Target, a DUF4325 domain-containing protein: MERIKIALTPDHRGTNSTTFTGRTEGEAVRKTLDLSSKDNDNNKYEITIPPQTTSFNPSFYLGLFFDSIKKLRGLDAFKEKYSIVFLDTNSTIKNVLQKNIEECERKANNEYLGKTGINILL

Starting antibody Fv: VH: QVQLVQSGAEVKKPGASVKVSCKAFGYNFTNYYMHWVRQAPGQGLEWVGWILPVNGKTNYAQKFQGRVTMTRDTSISTAYMELSRLRSDDTAVYYCARKDANLQAYDIWGQGTMVTVSS VL: DIQMTQSPSSVSASVGDRVTIACRASESIYDFLNWYQQRPGKAPQLLIYAADRLHSGVPSRFSGSGSGTDFTLTINSLQPEDFATYYCQQSLLLPRTFGGGTKLEIK

Here is the predicted structure of the unmutated complex.
Amino acid sequence: MERIKIALTPDHRGTNSTTFTGRTEGEAVRKTLDLSSKDNDNNKYEITIPPQTTSFNPSFYLGLFFDSIKKLRGLDAFKEKYSIVFLDTNSTIKNVLQKNIEECERKANNEYLGKTGINILL
Amino acid sequence: QVQLVQSGAEVKKPGASVKVSCKAFGYNFTNYYMHWVRQAPGQGLEWVGWILPVNGKTNYAQKFQGRVTMTRDTSISTAYMELSRLRSDDTAVYYCARKDANLQAYDIWGQGTMVTVSS
Amino acid sequence: DIQMTQSPSSVSASVGDRVTIACRASESIYDFLNWYQQRPGKAPQLLIYAADRLHSGVPSRFSGSGSGTDFTLTINSLQPEDFATYYCQQSLLLPRTFGGGTKLEIK
Repeated sequence: MERIKIALTPDHRGTNSTTFTGRTEGEAVRKTLDLSSKDNDNNKYEITIPPQTTSFNPSFYLGLFFDSIKKLRGLDAFKEKYSIVFLDTNSTIKNVLQKNIEECERKANNEYLGKTGINILL
Repeated sequence: QVQLVQSGAEVKKPGASVKVSCKAFGYNFTNYYMHWVRQAPGQGLEWVGWILPVNGKTNYAQKFQGRVTMTRDTSISTAYMELSRLRSDDTAVYYCARKDANLQAYDIWGQGTMVTVSS
Repeated sequence: DIQMTQSPSSVSASVGDRVTIACRASESIYDFLNWYQQRPGKAPQLLIYAADRLHSGVPSRFSGSGSGTDFTLTINSLQPEDFATYYCQQSLLLPRTFGGGTKLEIK
């Protein structure tokens, strides 16, 4: 089954910003994409990160996706349904964004399991 | 029925300001970016900026920065665009358009508001 | 800014003809390309999004193709109501930018 594309855009970044940040900003974007309805369907999605993005912060990731992670009962099930693709062709930028997403995933998993930042500072 | 209804035509002198309204019907106003696009007579389409009604965040095209202000009133599902220090080359039809984030496209447009700037 | 170039600027055709309109982006926009129809005196209306996806209610005689920088709108079997100006628009980056338009006149 082909994945349906969902585009994040520069609209979702701050004015003149290359960064996705802010939990309330992520929550607002979640509403515009209607992810709550998508969580309940049988489709799979590919979420594209626009070019010229240099940072993707855990606060935005949590605002956008944490309710989906809860509804789907964990990060693994969430990632089966929603994949992330970087549109930028620069390999250095893509590597930075990949590390950002990994940190987002770690924070989301810790919040889902009820762990605190203290547990992860080891 | 989903629609956007804009305020009526305006005639202004250079140096004045104009405020155009755009009222949304038939959908949840706070869930969609509202964009503003203008069209000078006999010419193409030019992006002015956007507002997200849920939080009031805006983004303006560089050429309008400092002259345009976009606001909204969520209690009446209405977006506003104010353009100040008008000049003759601001004469255009101003459209509000709903952006559907899943389509990445303007799926609903207002009927347009003609703003004429003449001495 | 991403510049969008349309050709031709105008075209005359007869009912039943097949018409093709080209749009080129100054850099790759992948499939983030929309087509709008604007009838005289009316607001634009969405025809095609994501380069080749028909918007709800758009007749199947309209089709879109292309990716990257080169895109095409095709109207098969032109109808009288297709008299309009057509605009392409990129939706990848800000500012959103439009092609200069193609005016379609029916003979």

The site spans a helical patch at target Pro10, Asp11 and His12, a helix carrying Thr32 and Leu33, a strand with Lys5 and Ala7, and loops bearing Pro51 and Leu87. All structures and binding effects here are computed, and none has been measured.

Antibody residues are marked HC (heavy chain) or LC (light chain) and numbered sequentially along each chain. Each mutant is built from and compared with the template, the best design so far.

## Mutant 1

Q: HC Asn102 packs against target Leu33 and hydrogen-bonds to its backbone and to target Lys38. HC Asn59 grazes target Thr15, and LC Leu92 rests on target Pro51. What follows from HC Asn59 to Arg, HC Asn102 to Trp and LC Leu92 to Ala?

A: Predicted affinity falls sharply, and no reliable pose emerges. Trp probably cannot reproduce the small amide's hydrogen bonds, though any of the mutations could contribute.

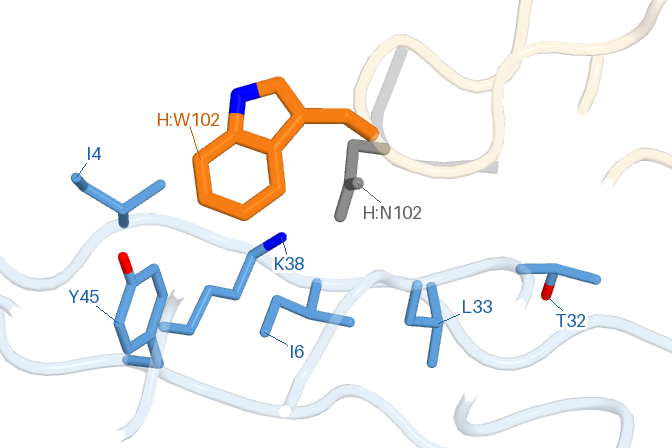
HC Asn102 to Trp, overlaid on the template's pose near target Leu33 and Lys38, with the old side chain gray, the new orange and target residues blue. Only one of the repeated predictions is pictured each time, with dashes for its possible hydrogen bonds; the discussion ignores those that don't recur across predictions.

## Mutant 2

Q: HC Asn31 brushes target Lys31 and Thr32, and HC Tyr32 just reaches that same threonine. How do HC Asn31 to Asp and HC Tyr32 to Gly fare?

A: The modelled interaction gets much weaker, with no dependable placement. Such light contacts do not explain this; glycine may loosen the loop.

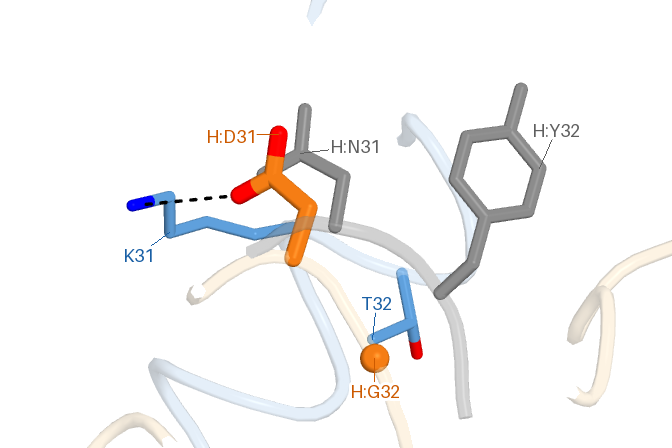
HC Asn31 to Asp and HC Tyr32 to Gly beside target Lys31 and Thr32.

## Mutant 3

Q: What about HC Asn59 to His, at the edge of target Thr15, with HC Asn102 to Leu, replacing the amide bonded to target Leu33 and Lys38?

A: This is expected to be a far weaker binder, and its pose is uncertain. Leu is close to Asn in size, but its side chain cannot hydrogen-bond, a plausible cost.

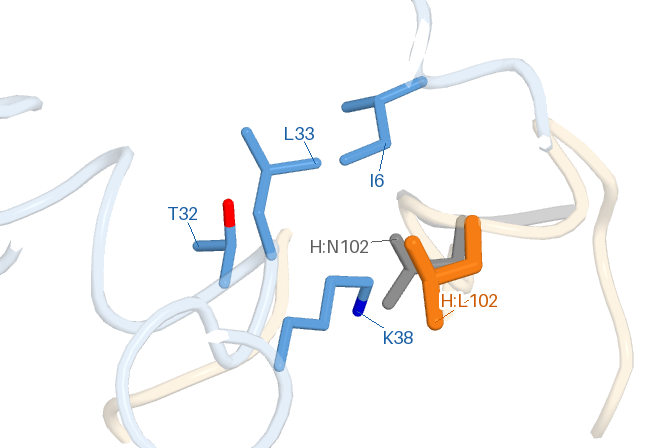
HC Asn102 to Leu, overlaid on the template's pose near target Leu33 and Lys38.

## Mutant 4

Q: Threonine is small and polar. What happens with HC Asn59 to Thr, beside target Thr15, and HC Asn102 to Thr, at the contact with target Leu33 and Lys38?

A: Predicted affinity falls steeply, leaving no trustworthy pose. Polarity alone seems insufficient, perhaps because Thr lacks the amide's reach.

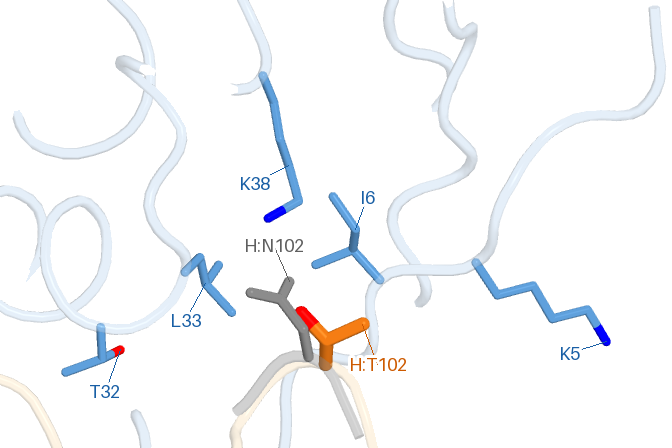
HC Asn102 to Thr near target Leu33 and Lys38.

## Mutant 5

Q: HC Tyr32 skims target Thr32, while LC Phe32 lies against target Ala7 and Leu87. What do HC Tyr32 to Arg and LC Phe32 to Ser do?

A: The mutant is far inferior by the score and cannot be placed reliably. Ser may leave a hydrophobic patch uncovered, although its effect cannot be separated from that of Arg.

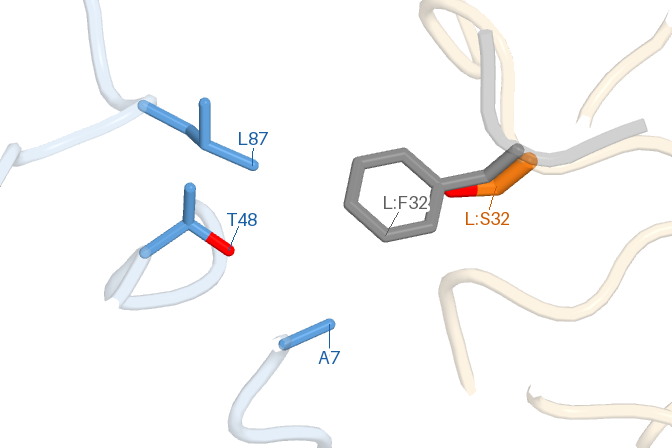
LC Phe32 to Ser near target Ala7 and Leu87.

## Mutant 6

Q: HC Tyr33 contacts target Asp11, His12 and Thr32, HC Lys57 has no steady partner, and HC Asn102 bonds to target Leu33 and Lys38. How do HC Tyr33 to Phe, HC Lys57 to Asn and HC Asn102 to Glu combine?

A: The modelled interaction gets far weaker, with no clear pose. Glu could in principle pair with target Lys38, but its side chain cannot donate a hydrogen bond to the target backbone, which may matter more.

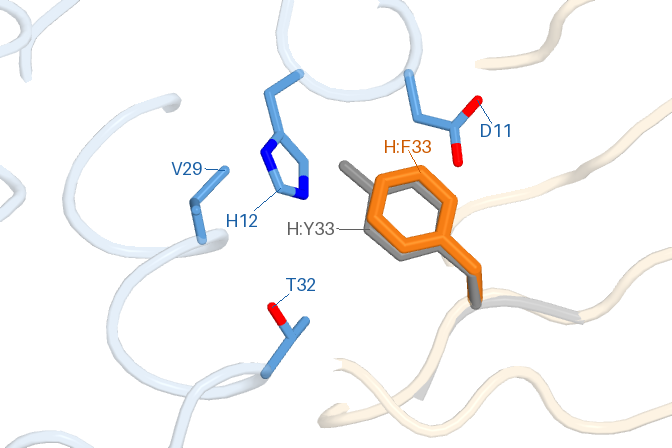
HC Tyr33 to Phe, overlaid on the template's pose near target Asp11, His12 and Thr32.

## Mutant 7

Q: HC Asn31 lightly touches target Lys31 and Thr32, HC Tyr33 meets target Asp11, His12 and Thr32, and LC Phe32 covers target Ala7 and Leu87. What comes of HC Asn31 to Leu, HC Tyr33 to Leu and LC Phe32 to Tyr?

A: A much weaker binder is expected, and its contacts are uncertain. Losing the HC ring or pushing a hydroxyl against a nonpolar patch could each be costly.

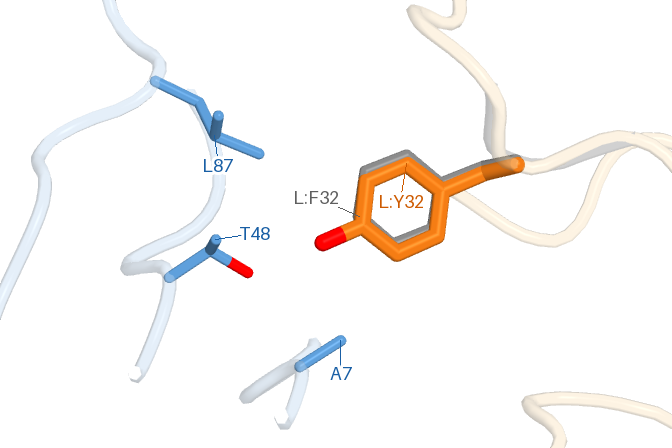
LC Phe32 to Tyr, overlaid on the template's pose near target Ala7 and Leu87.

## Mutant 8

Q: HC Asn31 sits at the fringe of target Lys31 and Thr32, and LC Leu94 presses on target Pro10 and Asp11. What is the effect of HC Asn31 to Ser with LC Leu94 to Tyr?

A: Predicted affinity falls. LC Tyr94 keeps the packing and hydrogen-bonds to target Asp11, while HC Ser31 packs against target Lys31 and HC Thr30 bonds to it. However, HC Trp50 loses its hydrogen bond to target Asp11, and HC Gln104 lets go of target Ala7. The gains apparently do not repay these losses.

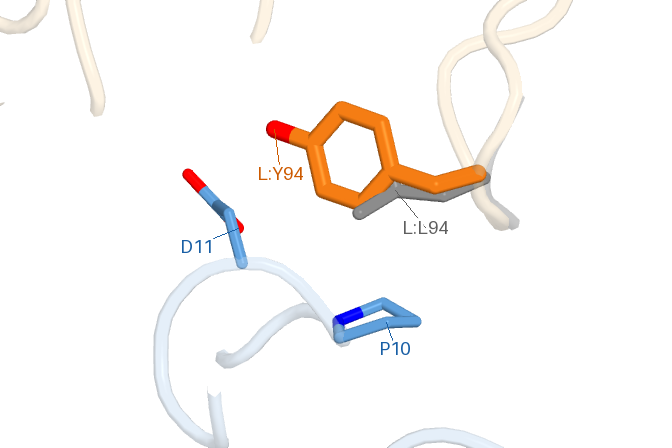
LC Leu94 to Tyr beside target Pro10 and Asp11.

## Mutant 9

Q: HC Gln104 lies against target Ala7 and Thr9, bonding to the alanine's backbone. LC Asp31 forms a salt bridge with target Lys5, and LC Leu92 touches target Pro51. How do HC Gln104 to Tyr, LC Asp31 to Glu and LC Leu92 to Lys fare?

A: By the score this mutant is greatly inferior, and no convincing pose appears. A bulky ring by the target strand, a longer acid or a charge beside proline might each disturb the fit.

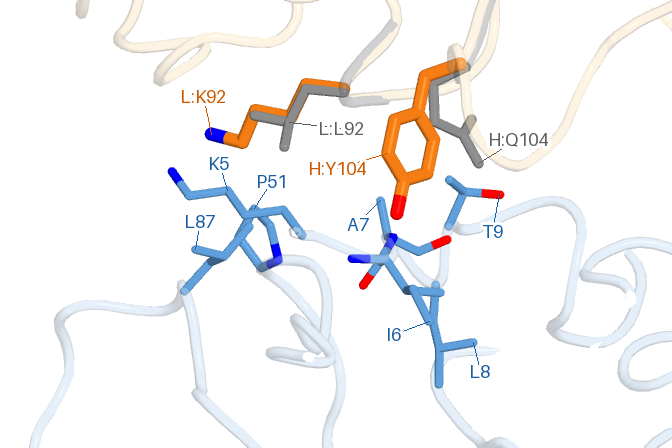
HC Gln104 to Tyr and LC Leu92 to Lys, overlaid on the template's pose near target Ala7, Thr9 and Pro51.

## Mutant 10

Q: HC Trp50 packs against and hydrogen-bonds to target Asp11. HC Gln104 contacts target Ala7 and Thr9, with a bond to the former's backbone. What follows from HC Trp50 to His and HC Gln104 to Val?

A: Predicted affinity rises sharply, and this mutant becomes the template. HC His50 still packs against target Asp11, while HC Val104 only grazes target Ala7 and Thr9. New hydrogen bonds join HC His35 to target Asp11, HC Lys99 to target Thr9, and HC Asn59 to the backbone of target Asn16. Smaller side chains may let their neighbours settle closer, but neither mutation can be credited alone.

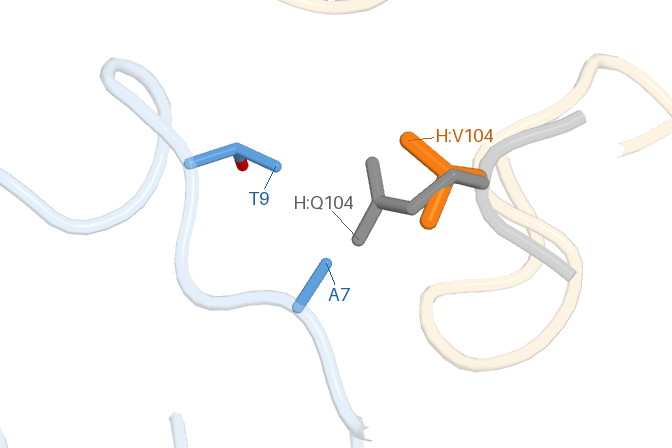
HC Gln104 to Val beside target Ala7 and Thr9.

## Mutant 11

Q: In this template, HC Asn31 still brushes target Lys31 and Thr32, and HC Asn102 still bonds to target Leu33 and Lys38. What do HC Asn31 to Ser and HC Asn102 to Leu do?

A: The modelled interaction gets much weaker, and the pose becomes unreliable. Since mutant 8 keeps a pose with the same Ser, suspicion falls mainly on the loss of HC Asn102.

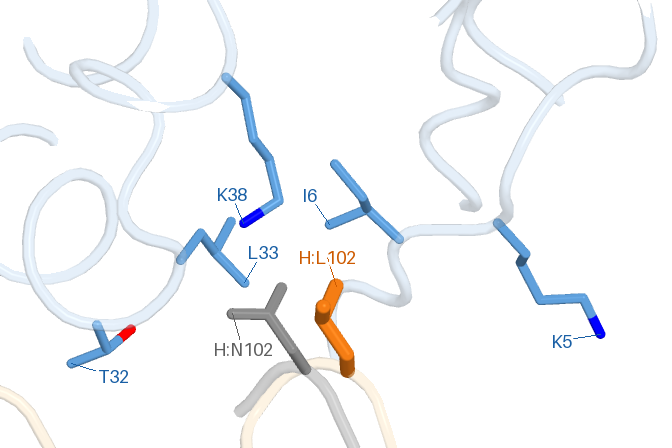
HC Asn102 to Leu near target Leu33 and Lys38.

## Mutant 12

Q: The backbone of HC Thr58 bonds to target Thr15, LC Tyr30 rests on target Leu87 and bonds to its backbone, and LC Ser91 skims target Thr9. What about HC Thr58 to Asn, LC Tyr30 to Trp and LC Ser91 to Arg?

A: This is expected to be a far weaker binder, with no settled placement. Possible causes include the missing tyrosine hydroxyl and crowding by the long Arg.

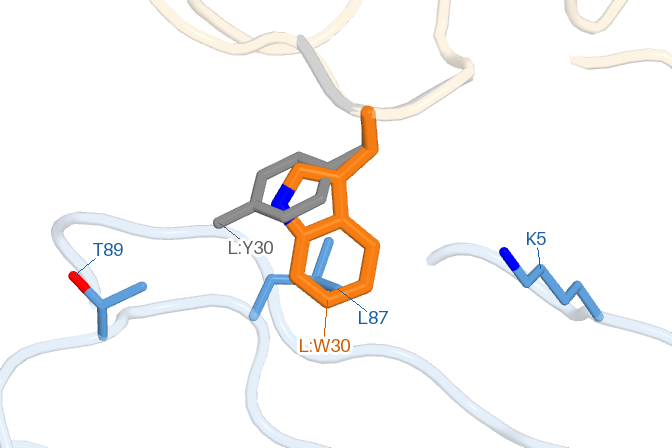
LC Tyr30 to Trp, overlaid on the template's pose near target Lys5, Leu87 and Thr89.

## Mutant 13

Q: HC His50 sits against the acidic target Asp11. What does HC His50 to Lys do on its own?

A: Predicted affinity falls a long way. The Lys packs against target Asp11 but bonds to its backbone instead of forming a salt bridge. HC Val54 loses contact with target Ala28, and HC Asn59 its bond to target Asn16. A ring may fit better here, especially as HC Lys99 and LC Arg96 already supply positive charge.

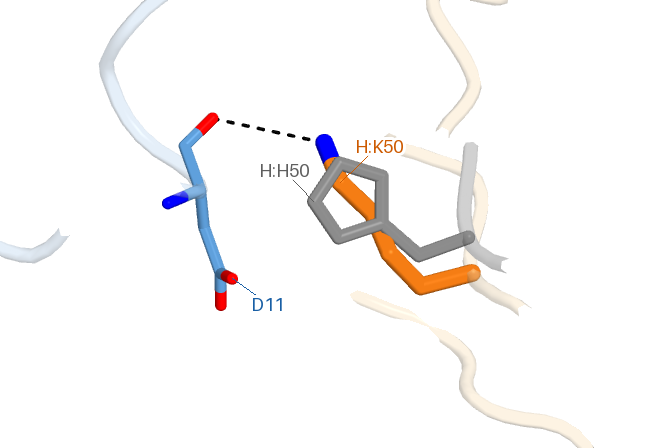
HC His50 to Lys beside target Asp11.

## Mutant 14

Q: HC Tyr33 contacts target Asp11, His12 and Thr32 and bonds to the aspartate's backbone. HC His50 touches target Asp11, and HC Val54 touches target Ala28. How do HC Tyr33 to Phe, HC His50 to Trp and HC Val54 to Ile combine?

A: The modelled interaction gets stronger, and all three mutations enter the template. HC Phe33 keeps the packing without the hydrogen bond, HC Trp50 contacts target Asp11 and Gly14, and HC Ile54 spans target Ala28 and Lys31. HC Asn59 loses its bond to target Asn16, and HC Lys99 its packing against target Asp11. Broader packing may outweigh these losses. The return of Trp also suggests that the Val matters in mutant 10.

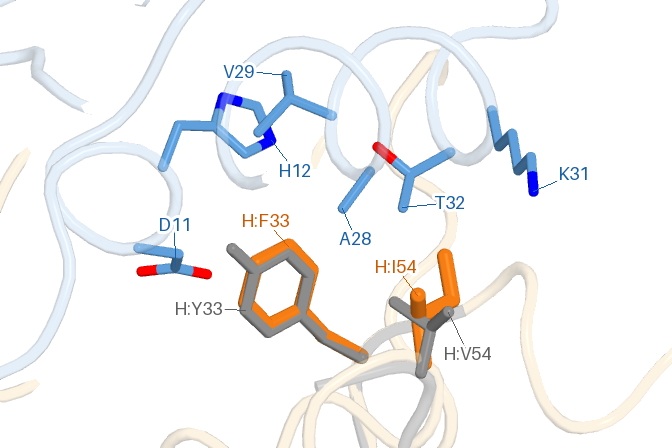
HC Tyr33 to Phe and HC Val54 to Ile near target Asp11, His12, Ala28, Lys31 and Thr32.

## Mutant 15

Q: LC Leu93 now lies against target Gln52. What is the effect of LC Leu93 to Trp alone?

A: The mutant is superior by the score and becomes the template. LC Trp93 covers target Pro10, Pro51 and Gln52, and LC Tyr30 also reaches target Pro51. HC Trp50 regains its hydrogen bond to target Asp11 but leaves target Gly14, while HC Phe33 loses its packing and HC His35 its bond with that aspartate. The gain likely comes from laying a broad aromatic face against proline rings.

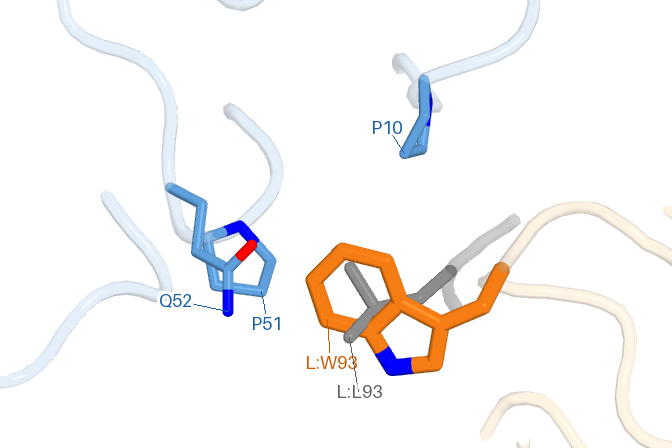
LC Leu93 to Trp beside target Pro10, Pro51 and Gln52.

## Mutant 16

Q: HC Ile54 leans on target Ala28 and Lys31, and LC Leu92 on target Pro51. What comes of HC Ile54 to Gln with LC Leu92 to Ser?

A: Predicted affinity falls heavily, with no credible pose, so the template stays. Both mutations put polar groups where hydrocarbon packs, and either could be responsible.

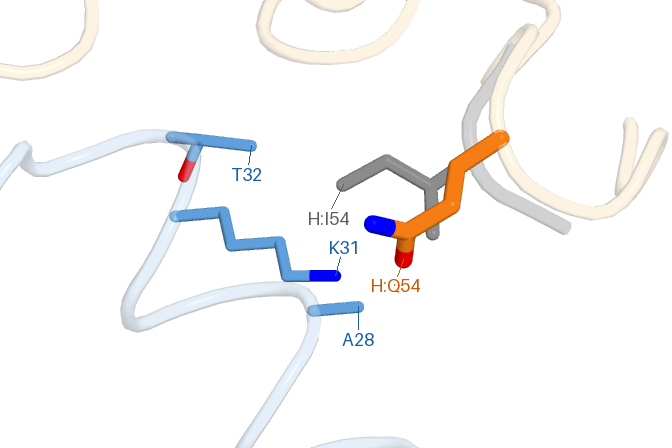
HC Ile54 to Gln, overlaid on the template's pose near target Ala28, Lys31 and Thr32.

## What the predictions favor

The best design is mutant 15: VH: QVQLVQSGAEVKKPGASVKVSCKAFGYNFTNYFMHWVRQAPGQGLEWVGWILPINGKTNYAQKFQGRVTMTRDTSISTAYMELSRLRSDDTAVYYCARKDANLVAYDIWGQGTMVTVSS VL: DIQMTQSPSSVSASVGDRVTIACRASESIYDFLNWYQQRPGKAPQLLIYAADRLHSGVPSRFSGSGSGTDFTLTINSLQPEDFATYYCQQSLWLPRTFGGGTKLEIK

It carries HC Tyr33 to Phe, HC Val54 to Ile, HC Gln104 to Val and LC Leu93 to Trp. Its interface is confidently modelled, and it is expected to be a far stronger binder than the start.

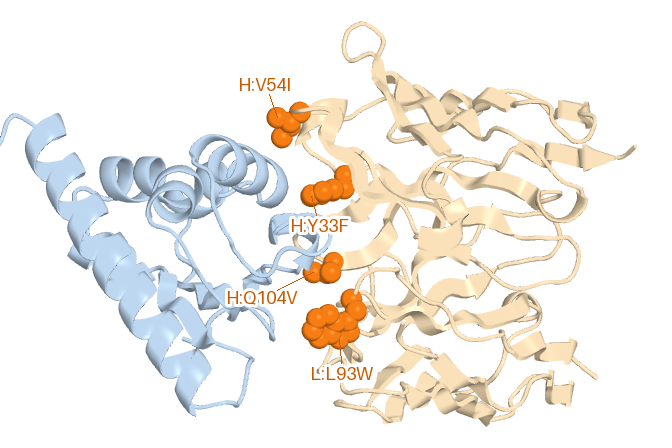
The final complex, with the target pale blue, the binder pale orange and side chains that differ from the start as orange spheres.

The predictions favor surrounding target Asp11 with salt bridges from HC Lys99 and LC Arg96, a ring such as HC Trp50, and packing from LC Leu94. HC Lys57 adds a salt bridge to target Glu25. They also favor the amide of HC Asn102 between target Leu33 and Lys38: every mutant replacing it fares far worse, although none changes it alone.

Around these polar contacts, the preference is for hydrophobic packing. HC Phe33 and HC Ile54 lie on the target's helices, while LC Tyr30, Phe32, Leu92 and Trp93 cover the surface formed by target Ala7, Pro10, Pro51 and Leu87. A compact residue such as Val appears to suit HC position 104.

The clearest thing to avoid is Lys at HC position 50. Combined mutations also argue against making the packing residues small or polar, replacing HC Tyr32 despite its light contact, and adding bulk beside target Ala7 and Thr9.